# Designing a minibinder against a DUF86 domain-containing protein

The target is a bacterial DUF86 domain-containing protein, or possibly one domain of it.

Target sequence: MRPKRTPRTLEQIGDAASFVLSVTEGKTLADYAADRLLRQAVERNLEIIGEAVGRLGRDAPETVSRLSEHERIMAFRNVLIHGYDLVDDELVWDTIKTKLPVLLSEVDALLKERSR

Its binding site spans helix and loop, mixing hydrophobic side chains with polar and charged ones. The binder is a helical protein of 75 residues.

Starting binder: SKELSPADKKTIEELAVAKLPVFDDLIDAMVFVNRLREKYGDDQAELLDALQQAIFAEYKGAFEKMNALMKALAQ

All structures and binding outcomes here are computed, not measured. Each candidate modifies the incumbent, the best design so far, and is discarded unless it replaces it. Residues named from position 71 onward belong to the target, and the others to the binder.

## 1. Phe56→Met

True or false: compared with the incumbent, Phe56→Met changes predicted binding very little.

Result: True. On helix 3, Phe56 rests against target Val79, His82, Gly83 and Leu86. Methionine keeps Val79 and His82 and trades the others for Asn78, so a flexible hydrophobic chain seems an adequate stand-in.

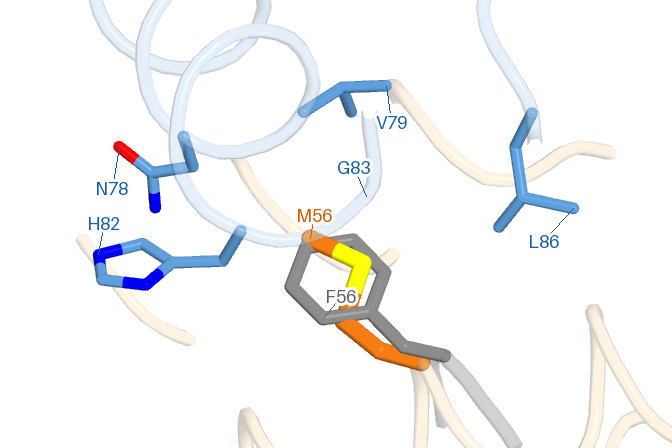
Phe56→Met, with the old side chain gray, the new one orange, and target residues including Val79, His82 and Leu86 blue. The close-ups each come from a single predicted structure, whose polar contacts are dashed; some don't hold up in repeat predictions, and the text doesn't count them.

## 2. Leu26→Tyr, Gln52→Arg, Lys60→Val

Is the variant with Leu26→Tyr, Gln52→Arg and Lys60→Val predicted to hold onto the target as well as before?

Result: No, it holds on less well. In the incumbent, Leu26 touches target Val79 and Leu86, Gln52 hydrogen-bonds to Asn78, and Lys60 forms a salt bridge with Asp85. Valine cannot keep that bridge, but the candidate has no reliable bound model, and any of the substitutions could be responsible.

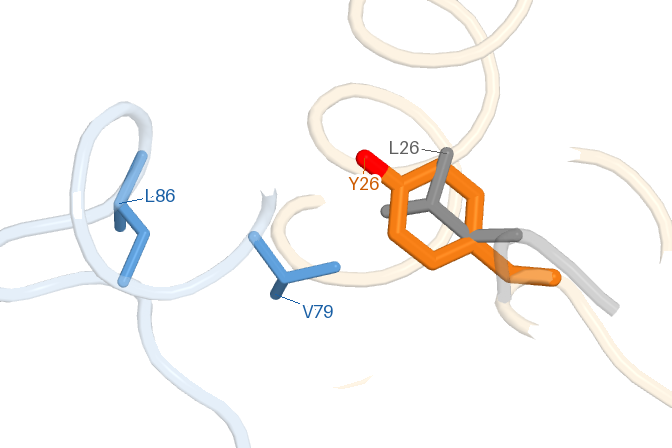
Leu26→Tyr beside target Val79 and Leu86.

## 3. Asp25→Glu

Does Asp25→Glu improve predicted binding?

Result: No, it is roughly neutral. This helix 2 position loses its salt bridge to target Arg72, and binder Met30 and Gln52 let go of Asn78. New contacts may compensate: binder Lys19 pairs with Asp88 and Glu90, and Leu20 meets Asp94.

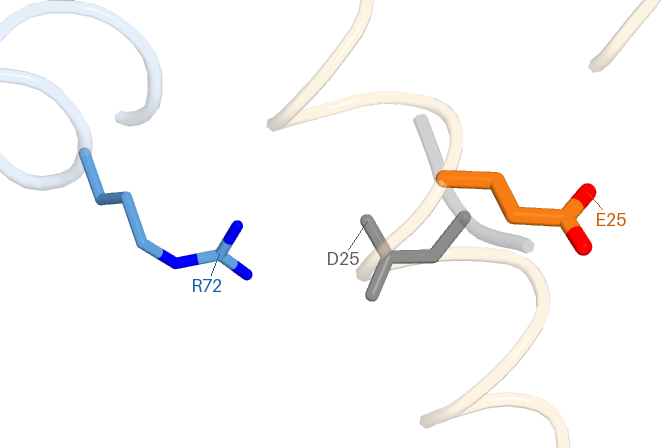
Asp25→Glu beside target Arg72.

## 4. Met30→Trp, Val31→Ser, Arg35→Trp

If Met30→Trp, Val31→Ser and Arg35→Trp were the only differences from the incumbent, would predicted binding remain the same?

Result: No, it would decrease sharply. Along helix 2, Met30 covers target Ala75 and Asn78, Val31 sits against Glu71, Arg72 and Ala75, and Arg35 forms a salt bridge with Glu71. The candidate cannot be placed with confidence. Added bulk, reduced hydrophobic surface and lost charge could all contribute.

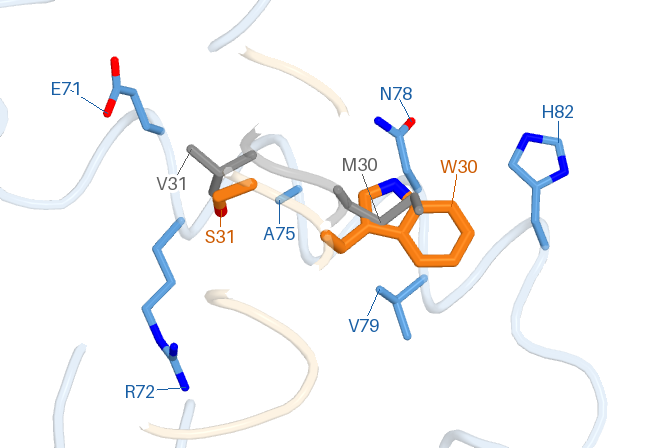
Met30→Trp and Val31→Ser near target Glu71, Arg72, Ala75 and Asn78.

## 5. Arg35→Asp, Tyr59→Met

If the binder carried Arg35→Asp and Tyr59→Met, would its predicted binding get stronger?

Result: No, it would weaken instead. Aspartate puts a like charge where arginine paired with target Glu71, while Tyr59 on helix 3 only grazed Leu86. Repulsion is plausible, but the substitutions come together and the bound arrangement is uncertain.

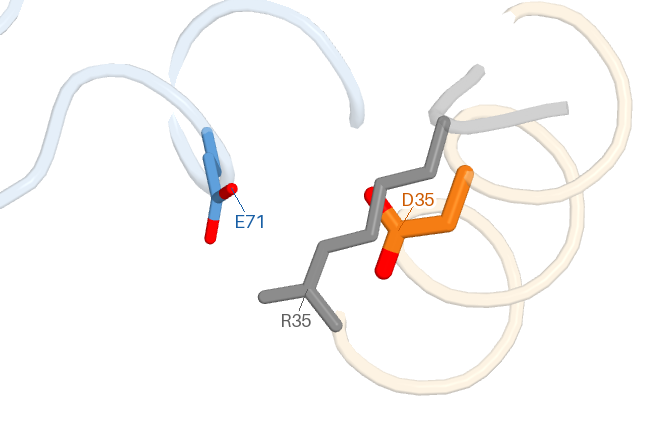
Arg35→Asp beside target Glu71.

## 6. Phe56→Ile, Phe63→Met

True or false: Phe56→Ile with Phe63→Met changes predicted binding very little.

Result: False; it improves greatly, and this candidate becomes the incumbent. Ile56 retains only target His82, and Met63, also on helix 3, loses phenylalanine's faint touch on Asp85 and Leu86. On helix 2, Leu26 leaves Leu86, but Phe23 now settles against Phe76, Val79 and Val87. Burying that hydrophobic patch may explain the gain, though neither substitution can be credited alone.

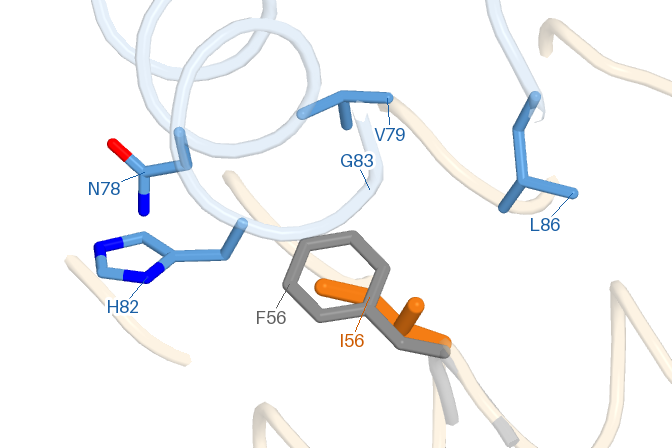
Phe56→Ile near target Val79, His82 and Leu86.

## 7. Asp24→Glu, Met30→Val

Is the variant with Asp24→Glu and Met30→Val expected to hold on as well as the incumbent?

Result: Yes, about as well. Glu24 preserves the salt bridge to target Arg72, although it lies near the similarly charged Asp94. Val30 touches Ala75 and Asn78 as methionine does, suggesting that a short hydrophobic side chain suffices.

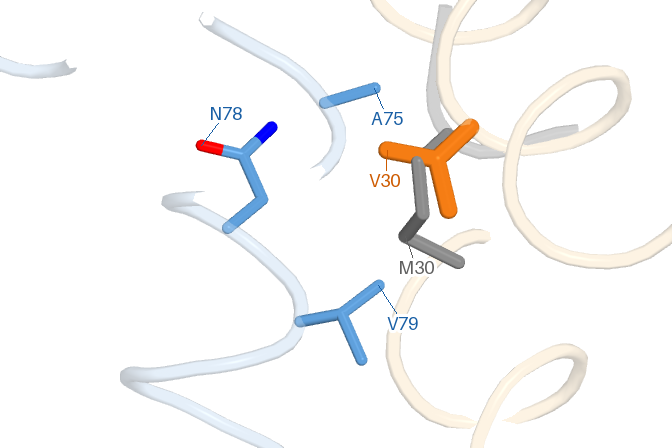
Met30→Val near target Ala75, Asn78 and Val79.

## 8. Phe23→Trp

Does Phe23→Trp improve modelled binding?

Result: No, it makes it worse. Phe23 nestles among target Phe76, Val79, Val87 and Leu91. Tryptophan loses Val87 while keeping the rest, so its larger ring system probably matches the patch less closely.

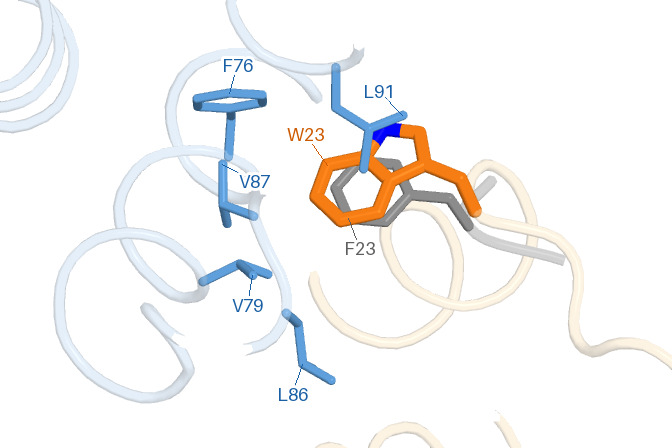
Phe23→Trp near target Phe76, Val79, Val87 and Leu91.

## 9. Leu26→Lys, Ile27→Met

With Leu26→Lys and Ile27→Met as the only differences, would predicted binding remain the same?

Result: No, it would fall steeply. On helix 2, Leu26 contacts target Val79, and Ile27 lies against Arg72, Ala75 and Phe76. A charge beside hydrophobic surface and the loss of isoleucine's branched shape could both hurt, but no dependable complex emerges to show how.

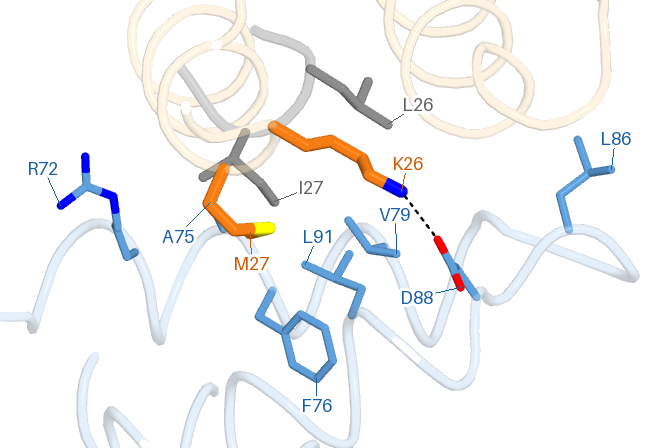
Leu26→Lys and Ile27→Met near target Arg72, Ala75, Phe76 and Val79.

## 10. Phe23→Val

If the binder carried Phe23→Val, would its computed binding get stronger?

Result: No, it would weaken greatly. Valine reaches only target Leu91, giving up Phe76, Val79 and Val87. Together with the tryptophan result, this suggests that position 23 needs a particular size and shape as well as hydrophobicity.

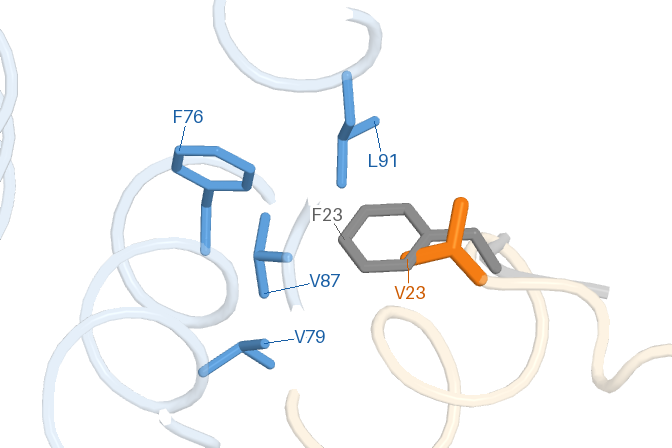
Phe23→Val near target Phe76, Val79, Val87 and Leu91.

## 11. Leu47→Gln, Ile56→Phe

True or false: Leu47→Gln with Ile56→Phe leaves predicted binding nearly unchanged.

Result: False; it deteriorates. Phe56 regains target Val79, Gly83 and Leu86, and binder Lys19 gains a salt bridge to Asp88, so the contacts do not explain the decline. Position 47 has no stable target contact in either form, though glutamine there might disturb helix 3's packing within the binder.

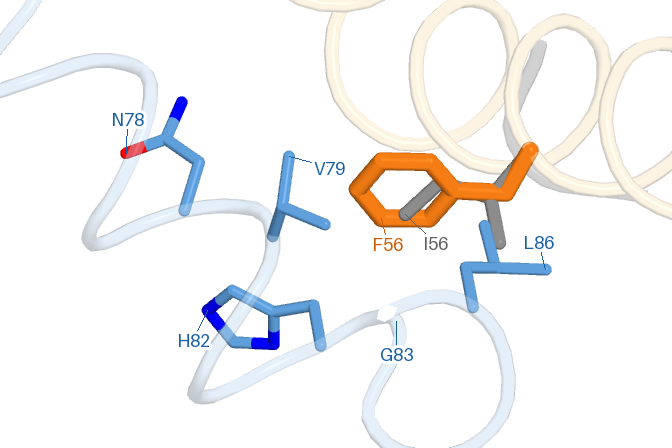
Ile56→Phe near target Val79, His82, Gly83 and Leu86.

## 12. Ile27→Tyr

Is the Ile27→Tyr variant predicted to grip the target as well as before?

Result: No, it holds on less well. Tyrosine keeps isoleucine's partners and adds target Val79 and Leu91, while binder Leu26 and Met63 pick up Leu86. However, Phe23 loses Phe76, Val79 and Val87. The new ring apparently displaces a more valuable neighbour.

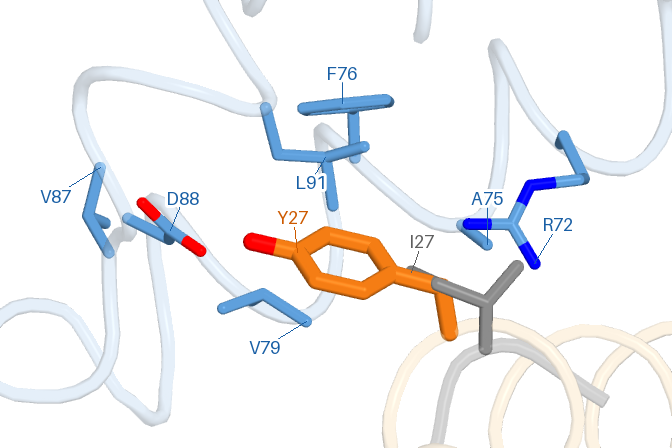
Ile27→Tyr near target Arg72, Phe76, Val79 and Leu91.

## 13. Val31→Trp

Does Val31→Trp improve predicted binding?

Result: No, it makes it far worse. Val31 fits against target Glu71 and Arg72. Tryptophan may be too large for that space, although there is no trustworthy bound structure to confirm a clash.

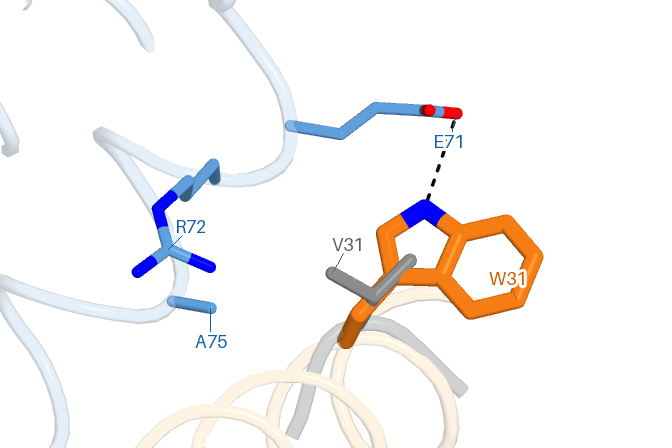
Val31→Trp near target Glu71, Arg72 and Ala75.

## 14. Val22→Thr

If Val22→Thr were the only difference from the incumbent, would predicted binding remain the same?

Result: No, it would increase, making this the new incumbent. Neither residue at this loop position touches the target consistently, so contacts offer no explanation. Threonine's hydroxyl might stabilize the start of helix 2, next to Phe23.

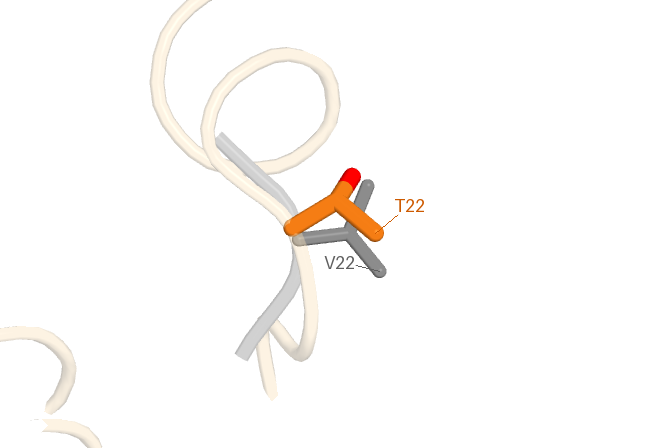
Val22→Thr, with no target residue close enough to draw.

## 15. Met30→Val, Ile56→Phe, Ala68→Glu

If the binder carried Met30→Val, Ile56→Phe and Ala68→Glu, would its predicted binding get stronger?

Result: Yes, and all three substitutions pass into the incumbent. Val30 keeps target Ala75 and Asn78, and position 68 on helix 3 still makes no lasting contact. Phe56 extends beyond His82 to Val79, Gly83 and Leu86, while binder Gln52 stops touching His82. The broader packing may help, but Ile56→Phe also appears in the poorer candidate 11, so the credit remains unassigned.

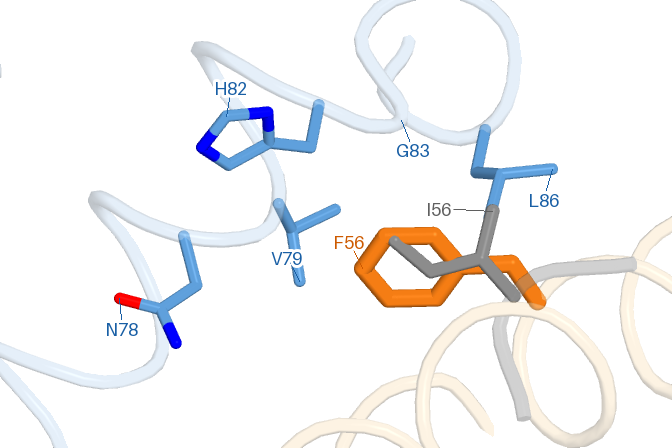
Ile56→Phe beside target Val79, His82, Gly83 and Leu86.

## 16. Val31→Asp, Asn34→Leu

True or false: Val31→Asp with Asn34→Leu changes modelled binding very little.

Result: False; it deteriorates. Asp31 gives up valine's packing against target Glu71 and Arg72 and brings negative charge near Glu71. Leu34, a turn further along helix 2, touches Met74, Ala75 and Asn78 but loses asparagine's hydrogen bond to Asn78. Either change could be costly.

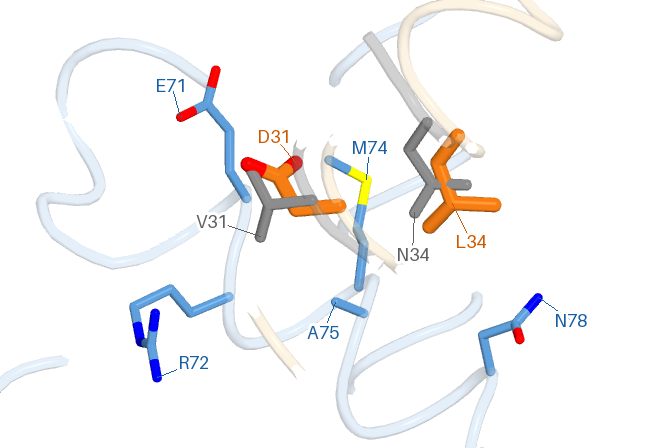
Val31→Asp and Asn34→Leu near target Glu71, Arg72, Met74 and Asn78.

## 17. Thr11→Ile

Is the Thr11→Ile variant expected to hold onto the target as well as before?

Result: Yes, about as well. Neither side chain at this helix 1 position engages the target steadily, which probably explains the tolerance.

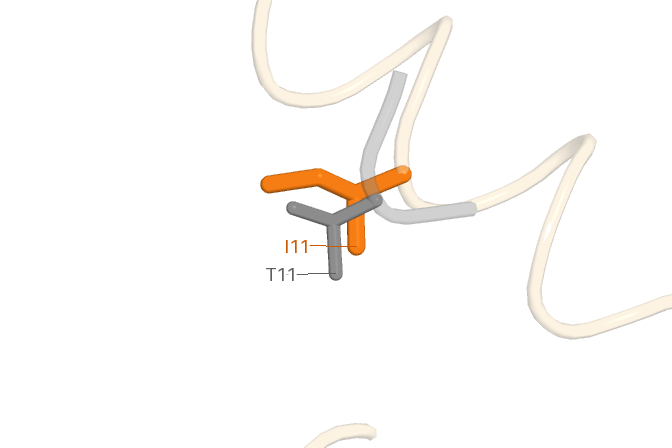
Thr11→Ile, with no target residue near enough to show.

## 18. Phe23→Leu, Phe56→Ile, Tyr59→Ile

Do Phe23→Leu, Phe56→Ile and Tyr59→Ile together improve predicted binding?

Result: No, they make it far worse. Leu23 retains only target Leu91, Ile56 only His82, and Ile59 merely brushes Leu86, where tyrosine rested. Binder Ile27 gains Val79, apparently too little to offset the missing rings. Candidate 10 makes position 23 a likely contributor, though it is not isolated here.

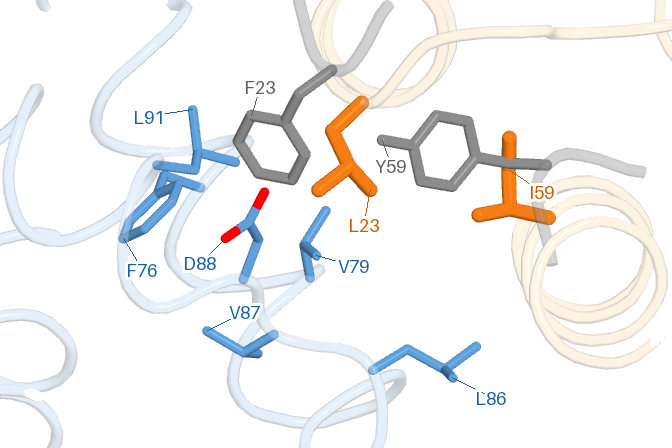
Phe23→Leu and Tyr59→Ile near target Phe76, Val79, Leu86 and Leu91.

## 19. Val30→Asp

If Val30→Asp were the only difference, would computed binding remain the same?

Result: No, it would decrease. Aspartate still touches target Ala75 and replaces packing against Asn78 with a hydrogen bond, but binder Gln52 loses its own bond to Asn78. That exchange probably does not repay the cost of partly burying a charge.

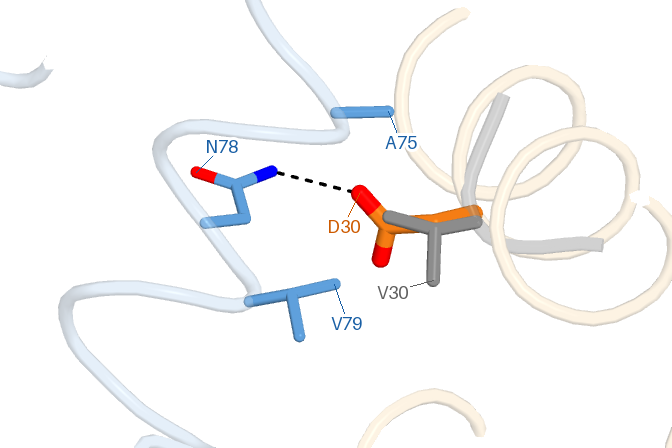
Val30→Asp near target Ala75, Asn78 and Val79.

## The best design

Candidate 15 is the best overall, with a confidently modelled interface and far better predicted binding than the start. It carries Val22→Thr, Met30→Val, Phe63→Met and Ala68→Glu, with position 56 back at phenylalanine.

Final binder: SKELSPADKKTIEELAVAKLPTFDDLIDAVVFVNRLREKYGDDQAELLDALQQAIFAEYKGAMEKMNELMKALAQ

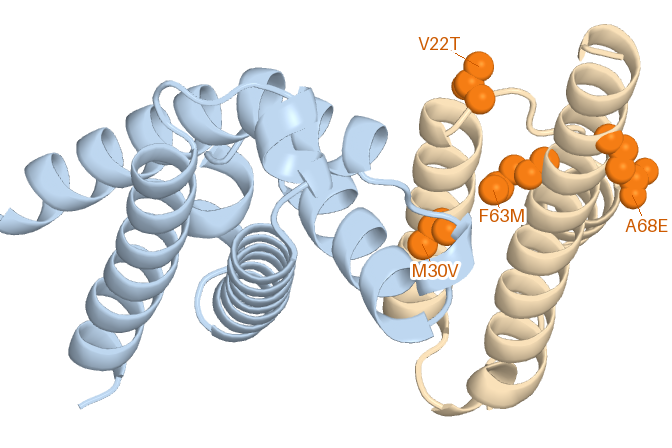
The final complex, with the target pale blue, the binder pale orange, and side chains that differ from the start as orange spheres.

## What this target wants from a binder

The predictions favor a closely fitted hydrophobic face on helix 2. Phenylalanine at position 23 spans target Phe76, Val79, Val87 and Leu91, and outperforms both tryptophan and valine. Beside it, they favor Leu26, Ile27, valine or methionine at 30, and a compact Val31.

In the favored design, polar partners surround this face. Binder Asp24 and Asp28 pair with target Arg72, Arg35 with Glu71, and Lys60 with Asp85, while Asn34 and Gln52 hydrogen-bond to Asn78. On helix 3, Phe56, Tyr59 and Met63 cover target Leu86. Position 56 accepts several hydrophobic side chains against His82, and the best choice may depend on the surrounding sequence. Away from direct contact, threonine is preferred to valine at 22.

The predictions disfavor resizing Phe23, large rings at 27 or 31, and aspartate at 30. Less certainly, since the evidence comes from combined substitutions, they also disfavor lysine at 26 and negative charge at 31 or 35, facing target Glu71.